# Side-chain swaps in a minibinder against a bacterial phosphopantetheine-binding protein

A serine between an aspartate and a methionine was the landmark of this site, the position where carrier proteins of this family receive their phosphopantetheine arm. The target was a bacterial phosphopantetheine-binding protein, and the binder was a helical minibinder of 89 residues. Every structure and binding effect described here was computed, so however plausible they seem, they are predictions and not measurements.

Target sequence: MDPRFTDLLRPFLKHAGPGEPAITPDTDLRRLGVDSMQAIELLFTIEDTFGISLPDEELNDTTFATAGSLWRVIAAQLPGEVTA

Starting binder: SINLFEAAFDLAYDRLEEDLEESDDEEEAEEIFEEVVSYLRRILERRYPRSPELREVIRRFLRDLDDVPELKRELERIIEEIERERRNQ

Modelled complex:
């Protein structure tokens, strides 16, 4: 999971302090205080950071269940140049 | 990205319509209004100068705000401020 994504996600999580568990693909986004308007702002931040456009059909409750489900949607939109 | 802008504005409109109609408390109603305005300002400051497609979405959204003139006025004011800043650059 891209460290740029986890760093971007950290301010939106209530428990993202120095002593808190690391953000993993299983990190629950719904229980950490992300509401609908914050979710939209997060998505705009993602689009700006990664230079992508998120498809509307991928923006649903399943996508926002965990950090992993959201990252999967982001990664699918990255440019076709998959390089190290 | 245009779909995300439409979702953002629809959410703002729904939030304002539903929550203000249910609220009898003027302080609560004003807080809801300010929350929506601040949210839309952040989106516009982020994207408005860079997106011609967003200008079309905004124009359609402003027409839908004829029933909510206070919000329409605030958005027009925000857009003028953004455009003024770009000229003073």

At the start, the binder's first two helices lay against target S36, M37, I40, L43 and F44, with arginines reaching to target E41, E47 and D48. A script chose the swaps, making each mutant from the template, the best design up to that point. Swapped residues always belong to the binder, and target residues are labelled as such.

## N3M, L4M, L11V and R47Y

Binder N3 had rested on target D56, L4 on target I40, L43 and F44, and L11 on target S36 and M37. R47 had leaned on target F44, hydrogen-bonded to its backbone and formed salt bridges with target E47 and D48. Swapping all four gave a predicted gain, and this mutant became the template.

The binder shifted on the target. M4 settled among target A39, I40, L43, L59 and F64, while Y47 lay against target L43, F44 and L59 and hydrogen-bonded to target E47. V11 kept contact with target M37, M3 grazed target D61, and binder F5 moved from target F44 to target I40 and L59. Fuller burial of nonpolar surface may have helped, but no single swap could be credited.

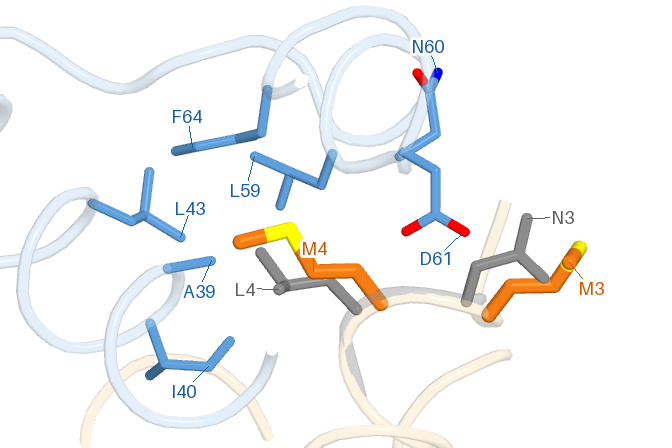
L4M and N3M near target A39, I40, L43, L59, D61 and F64, with the old binder laid onto the new pose, old side chains gray, new ones orange and target residues blue. In every panel, a dashed line is a polar contact in that particular model; a bond that most other predictions lack is treated as absent in the text.

## S51F

S51, in a binder loop, had only brushed target D56. Phenylalanine there was disfavored by the calculation, and the template was kept.

The mutant could not be placed reliably, so its contacts were unknown. A large nonpolar ring was plausibly a poor neighbor for a carboxylate.

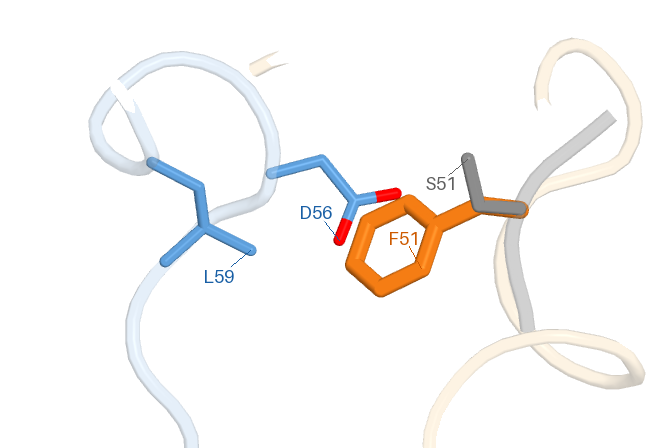
S51F laid onto the template's pose, beside target D56 and L59.

## F5A and R50N

F5, on helix 1, had covered target I40 and L59. R50, on helix 2, had made salt bridges with target E47 and D56 and a hydrogen bond to the backbone of target L54. The double mutant came out behind in the prediction and was dropped.

No dependable pose emerged. Alanine offers little nonpolar surface, and asparagine lacks arginine's reach and charge, so either swap could have been responsible.

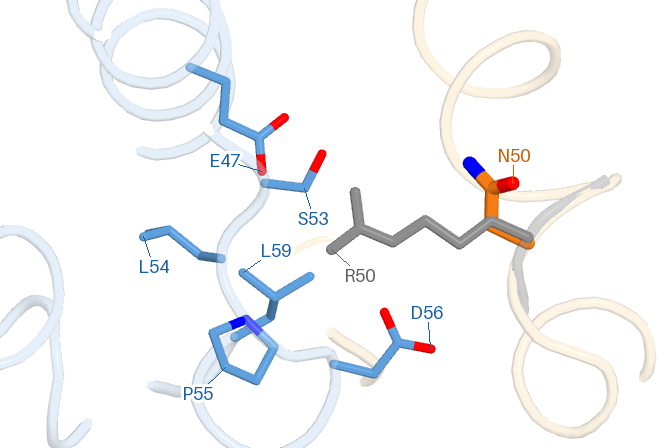
R50N laid onto the template's pose, with target E47, S53, L54 and D56.

## M4L and I43Y

M4 had occupied the hydrophobic patch formed by target A39, I40, L43, L59 and F64, while I43, on helix 2, had touched target I40 and F44. The pair produced a large predicted loss, leaving the template unchanged.

The binding mode was too uncertain to read. Tyrosine may have crowded a space that fitted isoleucine, although this mutant alone could not separate the swaps.

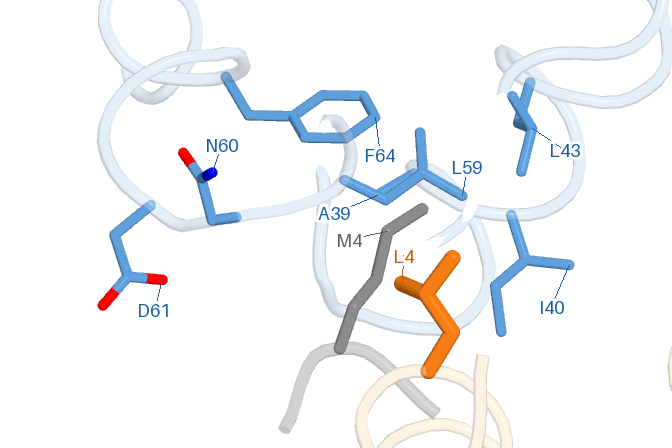
M4L among target A39, I40, L43, L59 and F64.

## Y39V

Y39, on helix 2, had lain against target M37 and E41 and hydrogen-bonded to the backbone of that methionine. The valine mutant was inferior by the score, so tyrosine stayed.

There was no trustworthy pose to inspect. Valine is short and has no hydroxyl, so it probably could not reproduce that bond.

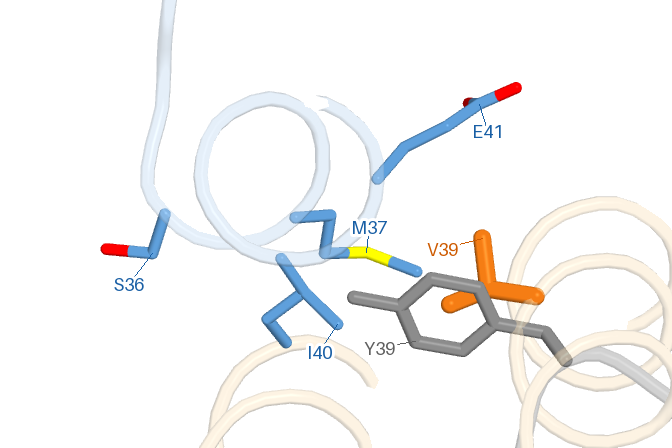
Y39V beside target S36, M37, I40 and E41.

## V11T and R46H

V11 had touched target M37, and R46 had lain across target F44 while pairing with target E47 and D48. Together the swaps were expected to reduce affinity sharply, and neither was kept.

The model did not settle on a pose. The mutant combined a short polar group on helix 1 with a mostly neutral ring on helix 2, and their shares of the loss were unknown.

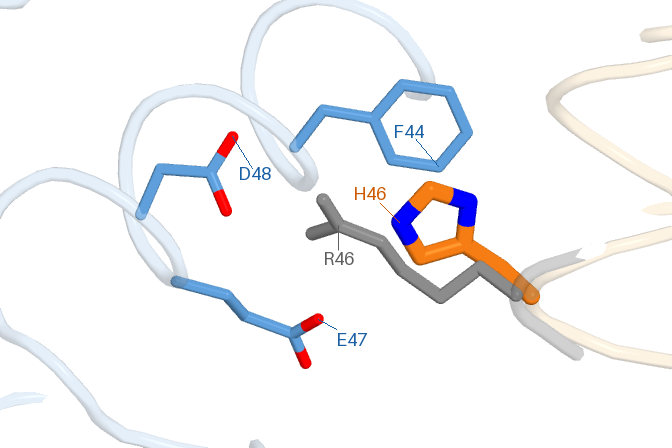
R46H laid onto the template's pose, near target F44, E47 and D48.

## V11Q

V11, on helix 1, had reached only target M37. Glutamine in its place was favored by the calculation and entered the template.

Q11 kept that contact, hydrogen-bonded to target D35 and also bonded to the backbone of target S36 and M37, although binder A8 lost touch with target S36. Backbone groups at the start of a helix lack their usual partners, and glutamine seemed long enough to supply one.

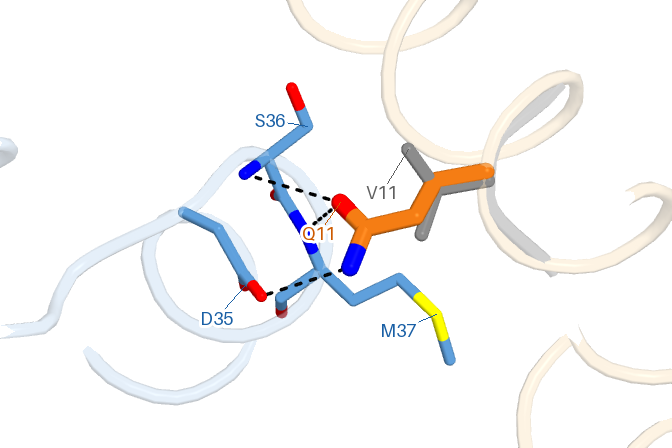
V11Q with target D35, S36 and M37.

## A12H and Y47V

A12, on helix 1, had sat against target M37, and Y47 had covered target L43 and F44 while hydrogen-bonding to target E47. This mutant came out far behind in the prediction and was set aside.

H12 still met target M37, but V47 merely skimmed target F44. Binder M4 also lost target I40, L43 and L59. Removing the ring may have loosened the hydrophobic center, though a contribution from histidine could not be excluded.

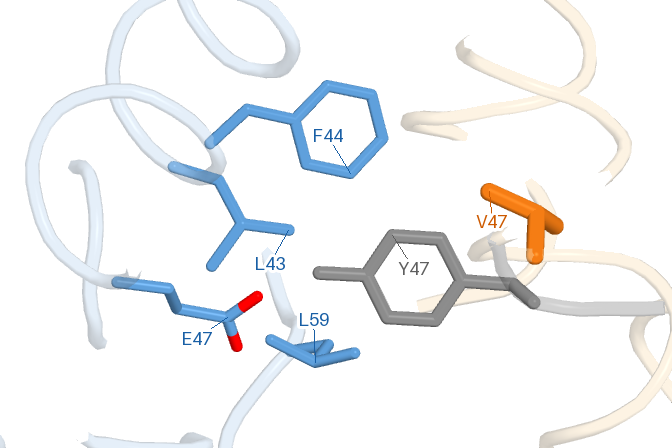
Y47V facing target L43, F44, E47 and L59.

## R46L

R46, on helix 2, had combined contact with target F44 and salt bridges to target E47 and D48. Leucine brought a predicted loss, and arginine remained.

L46 still touched target F44, but the salt bridges disappeared and binder M4 drew away from target L43. One possible cost was setting a wholly nonpolar side chain beside carboxylates, which prefer water or polar partners.

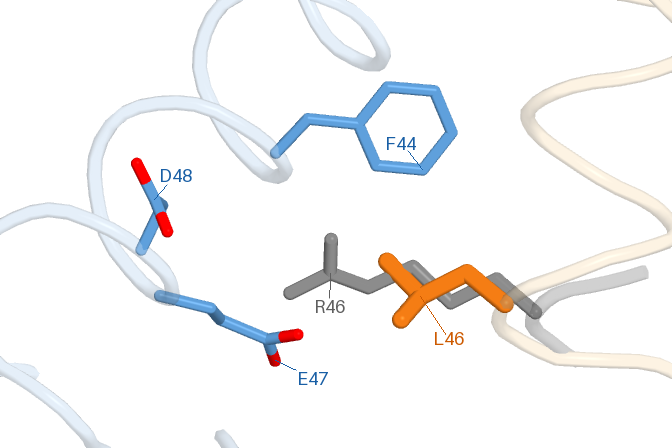
R46L next to target F44, E47 and D48.

## S1M

S1, at the binder's amino terminus, had made glancing contact with target D56, E57, L59 and N60. The calculation disfavored methionine, so the template stood.

M1 rested on target D56 and L59 and formed a backbone hydrogen bond with the latter. These added contacts did not explain the result.

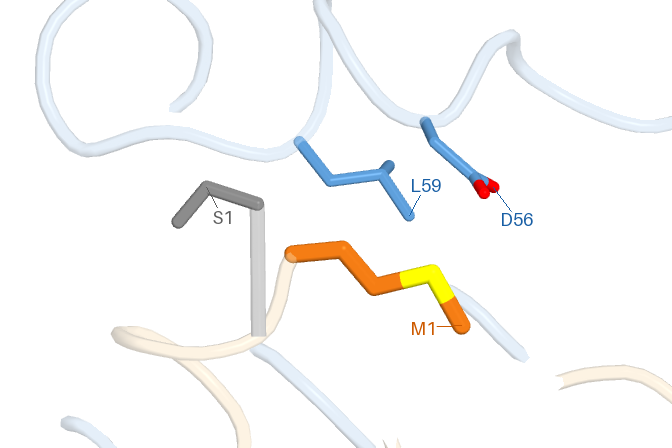
S1M near target D56 and L59, with the old binder laid onto the new pose.

## R42Y

R42, on helix 2, had formed a salt bridge with target E41 and leaned on target F44. Tyrosine was expected to reduce affinity and was not carried forward.

Y42 retained only the contact with target F44. Elsewhere, binder A8 gained target S36 but lost target I40, Y47 lost target L43, and R50 lost its bond to target L54. The charge pair may have helped keep the helices seated.

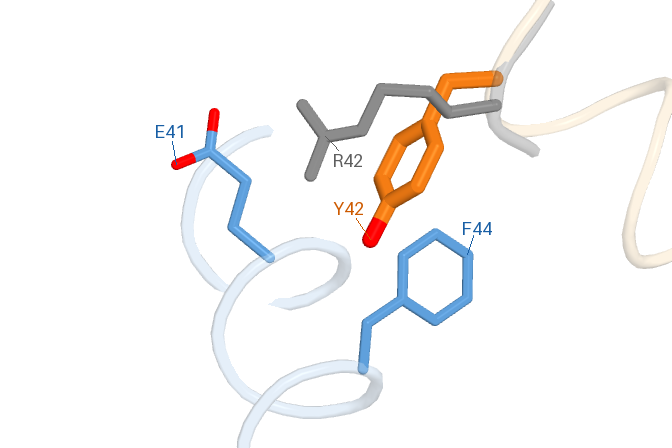
R42Y with target E41 and F44.

## Y39W

Y39 had contacted target M37 and E41 and bonded to the backbone of the former. With tryptophan the design was inferior by the score, and the template was retained.

W39 lay on target M37 and I40 and hydrogen-bonded to target E41, but the backbone bond was gone. Taken with the valine mutant, this suggested that the position needed tyrosine's particular reach and hydroxyl.

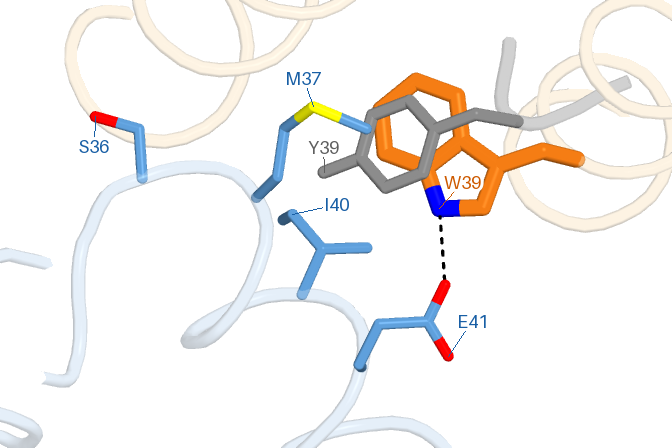
Y39W beside target S36, M37, I40 and E41.

## M4Y and A7T

M4 had nestled among target A39, I40, L43, L59 and F64, and A7, a helical turn away, had scarcely reached target S36. The calculation strongly disfavored this pair, which was discarded.

Y4 kept target A39 and F64 but traded the rest of the patch for target N60 and D61. T7 met target S36, while binder Q11 lost target D35 and A8 lost target I40. Tyrosine may have been too bulky for the patch, or threonine may have displaced helix 1.

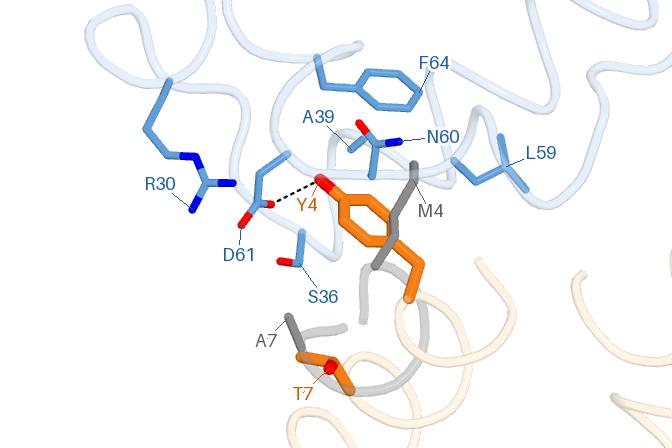
M4Y and A7T with target S36, A39, L59, N60, D61 and F64.

## M4L

M4, still in contact with target A39, I40, L43, L59 and F64, was this time swapped for leucine alone. The result was a large predicted gain and a new template.

L4 held all of that patch except target L43, and its backbone hydrogen-bonded to the backbone of target L59. The backbone of binder I2 also bonded to target D61. Binder Y39 lost target E41 and R50 lost its bond to target L54, but a close approach of like charges, binder E53 and target D56, was relieved.

Leucine, more compact and less flexible than methionine, probably let the binder's first residues lie closer along the target loop. The result also pointed to I43Y as the likely trouble in the earlier double mutant, although the template had since acquired Q11. Leucine had been the starting residue here, a reminder that a favored group of swaps can include one worth undoing later.

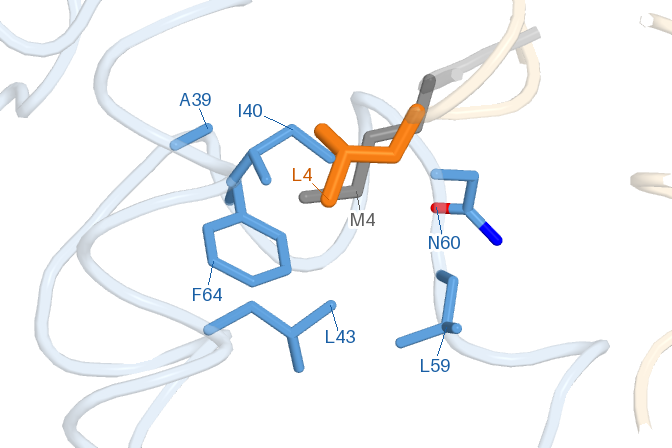
M4L with target A39, I40, L43, L59, N60 and F64.

## R15F

R15, on helix 1, had formed a salt bridge with target D35 and touched target M37. The phenylalanine mutant was far inferior by the score, so arginine was kept.

Its position on the target could not be established. A ring cannot replace a charge pair, which may have left this edge of the interface unsecured.

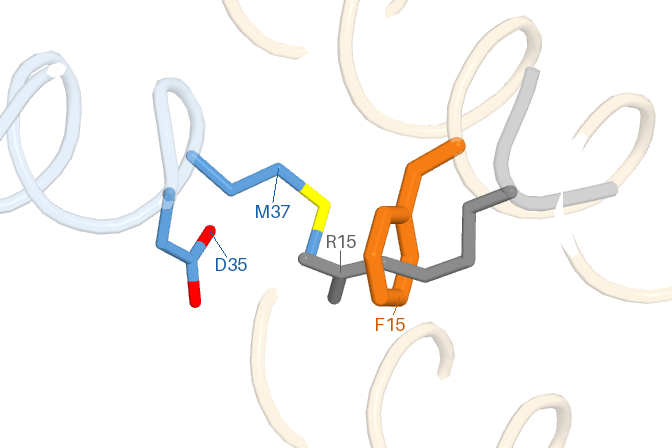
R15F near target D35 and M37.

## P49F and E53M

P49, on helix 2, had no consistent target contact, and E53, on helix 3, had just grazed target D56. These swaps were expected to enhance affinity, and both joined the template.

F49 likewise found no steady partner. M53 lay against target D56 and E57, its backbone bonding to the aspartate, and binder R50 exchanged a hydrogen bond to target S53 for one to the backbone of target L54. Removing a negative charge from beside an acidic stretch was a plausible reason, but replacing proline could also have adjusted the binder's backbone.

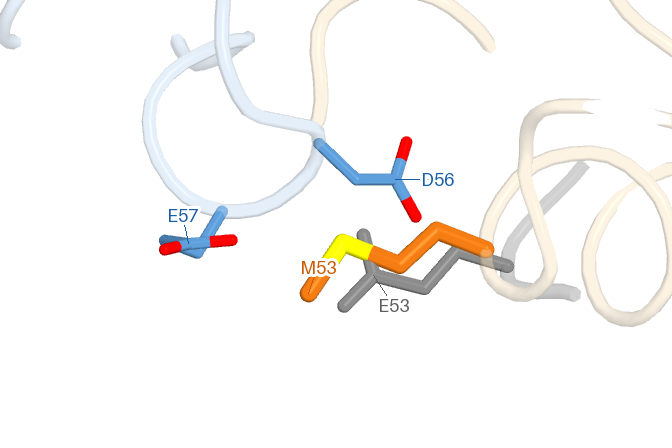
E53M beside target D56 and E57.

## P52K

P52, at the start of helix 3, had made faint contact with target D56. Lysine came out about level in the prediction, and the template did not change.

K52 was just as marginal and formed no salt bridge. A nearby opposite charge apparently offered little without the geometry to pair.

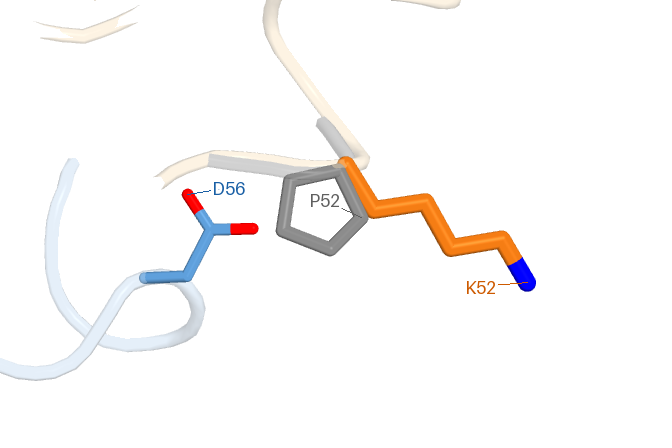
P52K near target D56.

## R46N

R46 had continued to lie on target F44 and pair with target E47 and D48. Asparagine left the predicted affinity essentially unchanged and was not adopted.

N46 touched target F44 without the salt bridges, which therefore seemed dispensable in this template. The contrast with leucine suggested that polarity mattered more than charge here, although the two were tried in different templates.

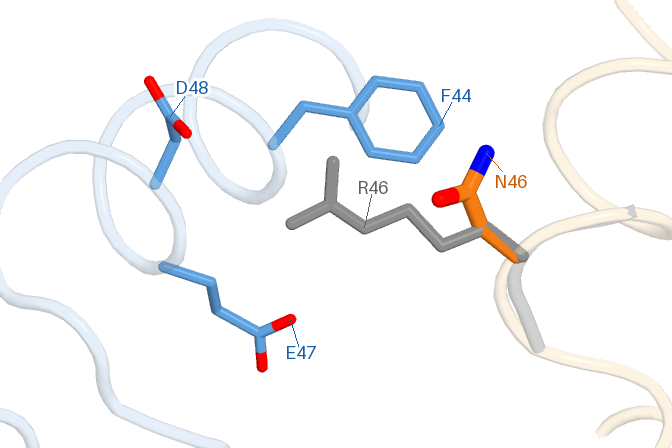
R46N with target F44, E47 and D48.

## The final design

The best design was the template that followed P49F and E53M. It differed from the start by N3M, L11Q, R47Y, P49F and E53M, and it came out far ahead in the prediction, with a confidently modelled interface.

Final binder: SIMLFEAAFDQAYDRLEEDLEESDDEEEAEEIFEEVVSYLRRILERYYFRSPMLREVIRRFLRDLDDVPELKRELERIIEEIERERRNQ

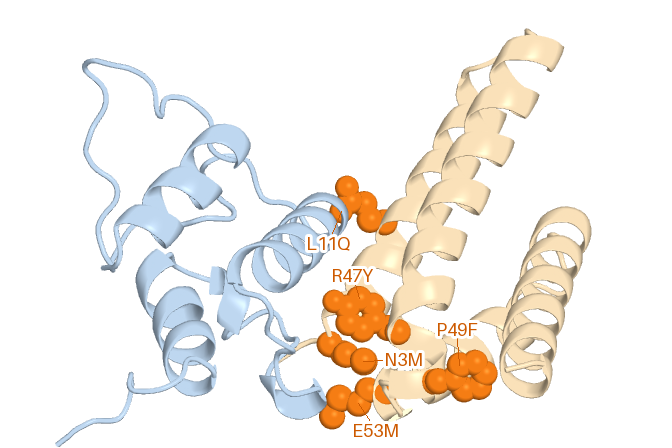
The whole final complex, with the target pale blue, the binder pale orange and side chains that differ from the start shown as orange spheres.

## What this target wanted from a binder

The predictions favored a closely fitted hydrophobic center. Leucine at binder position 4 suited the patch of target A39, I40, L59 and F64 and went with backbone bonds to target L59 and D61. Binder F5 and I43 covered target I40, and Y47 covered target L43 and F44, though these three positions were only changed alongside others.

Around that center, the predictions favored well-placed polar groups: binder Q11 and Y39 for the backbone around target S36 and M37, arginine at 42 for target E41, and arginine over phenylalanine at 15. Binder R50 reached target E47 and L54, and position 46 accepted arginine or asparagine. Uncharged methionine at binder position 53, introduced with F49, suited the acidic edge at target D56 and E57.

The predictions argued against the nonpolar swaps tried at binder positions 1, 15, 46 and 51, against valine or tryptophan at 39, and against tyrosine at 42. Less directly, they warned against forcing tyrosine into binder positions 4 or 43, or stripping the rings from 5 and 47.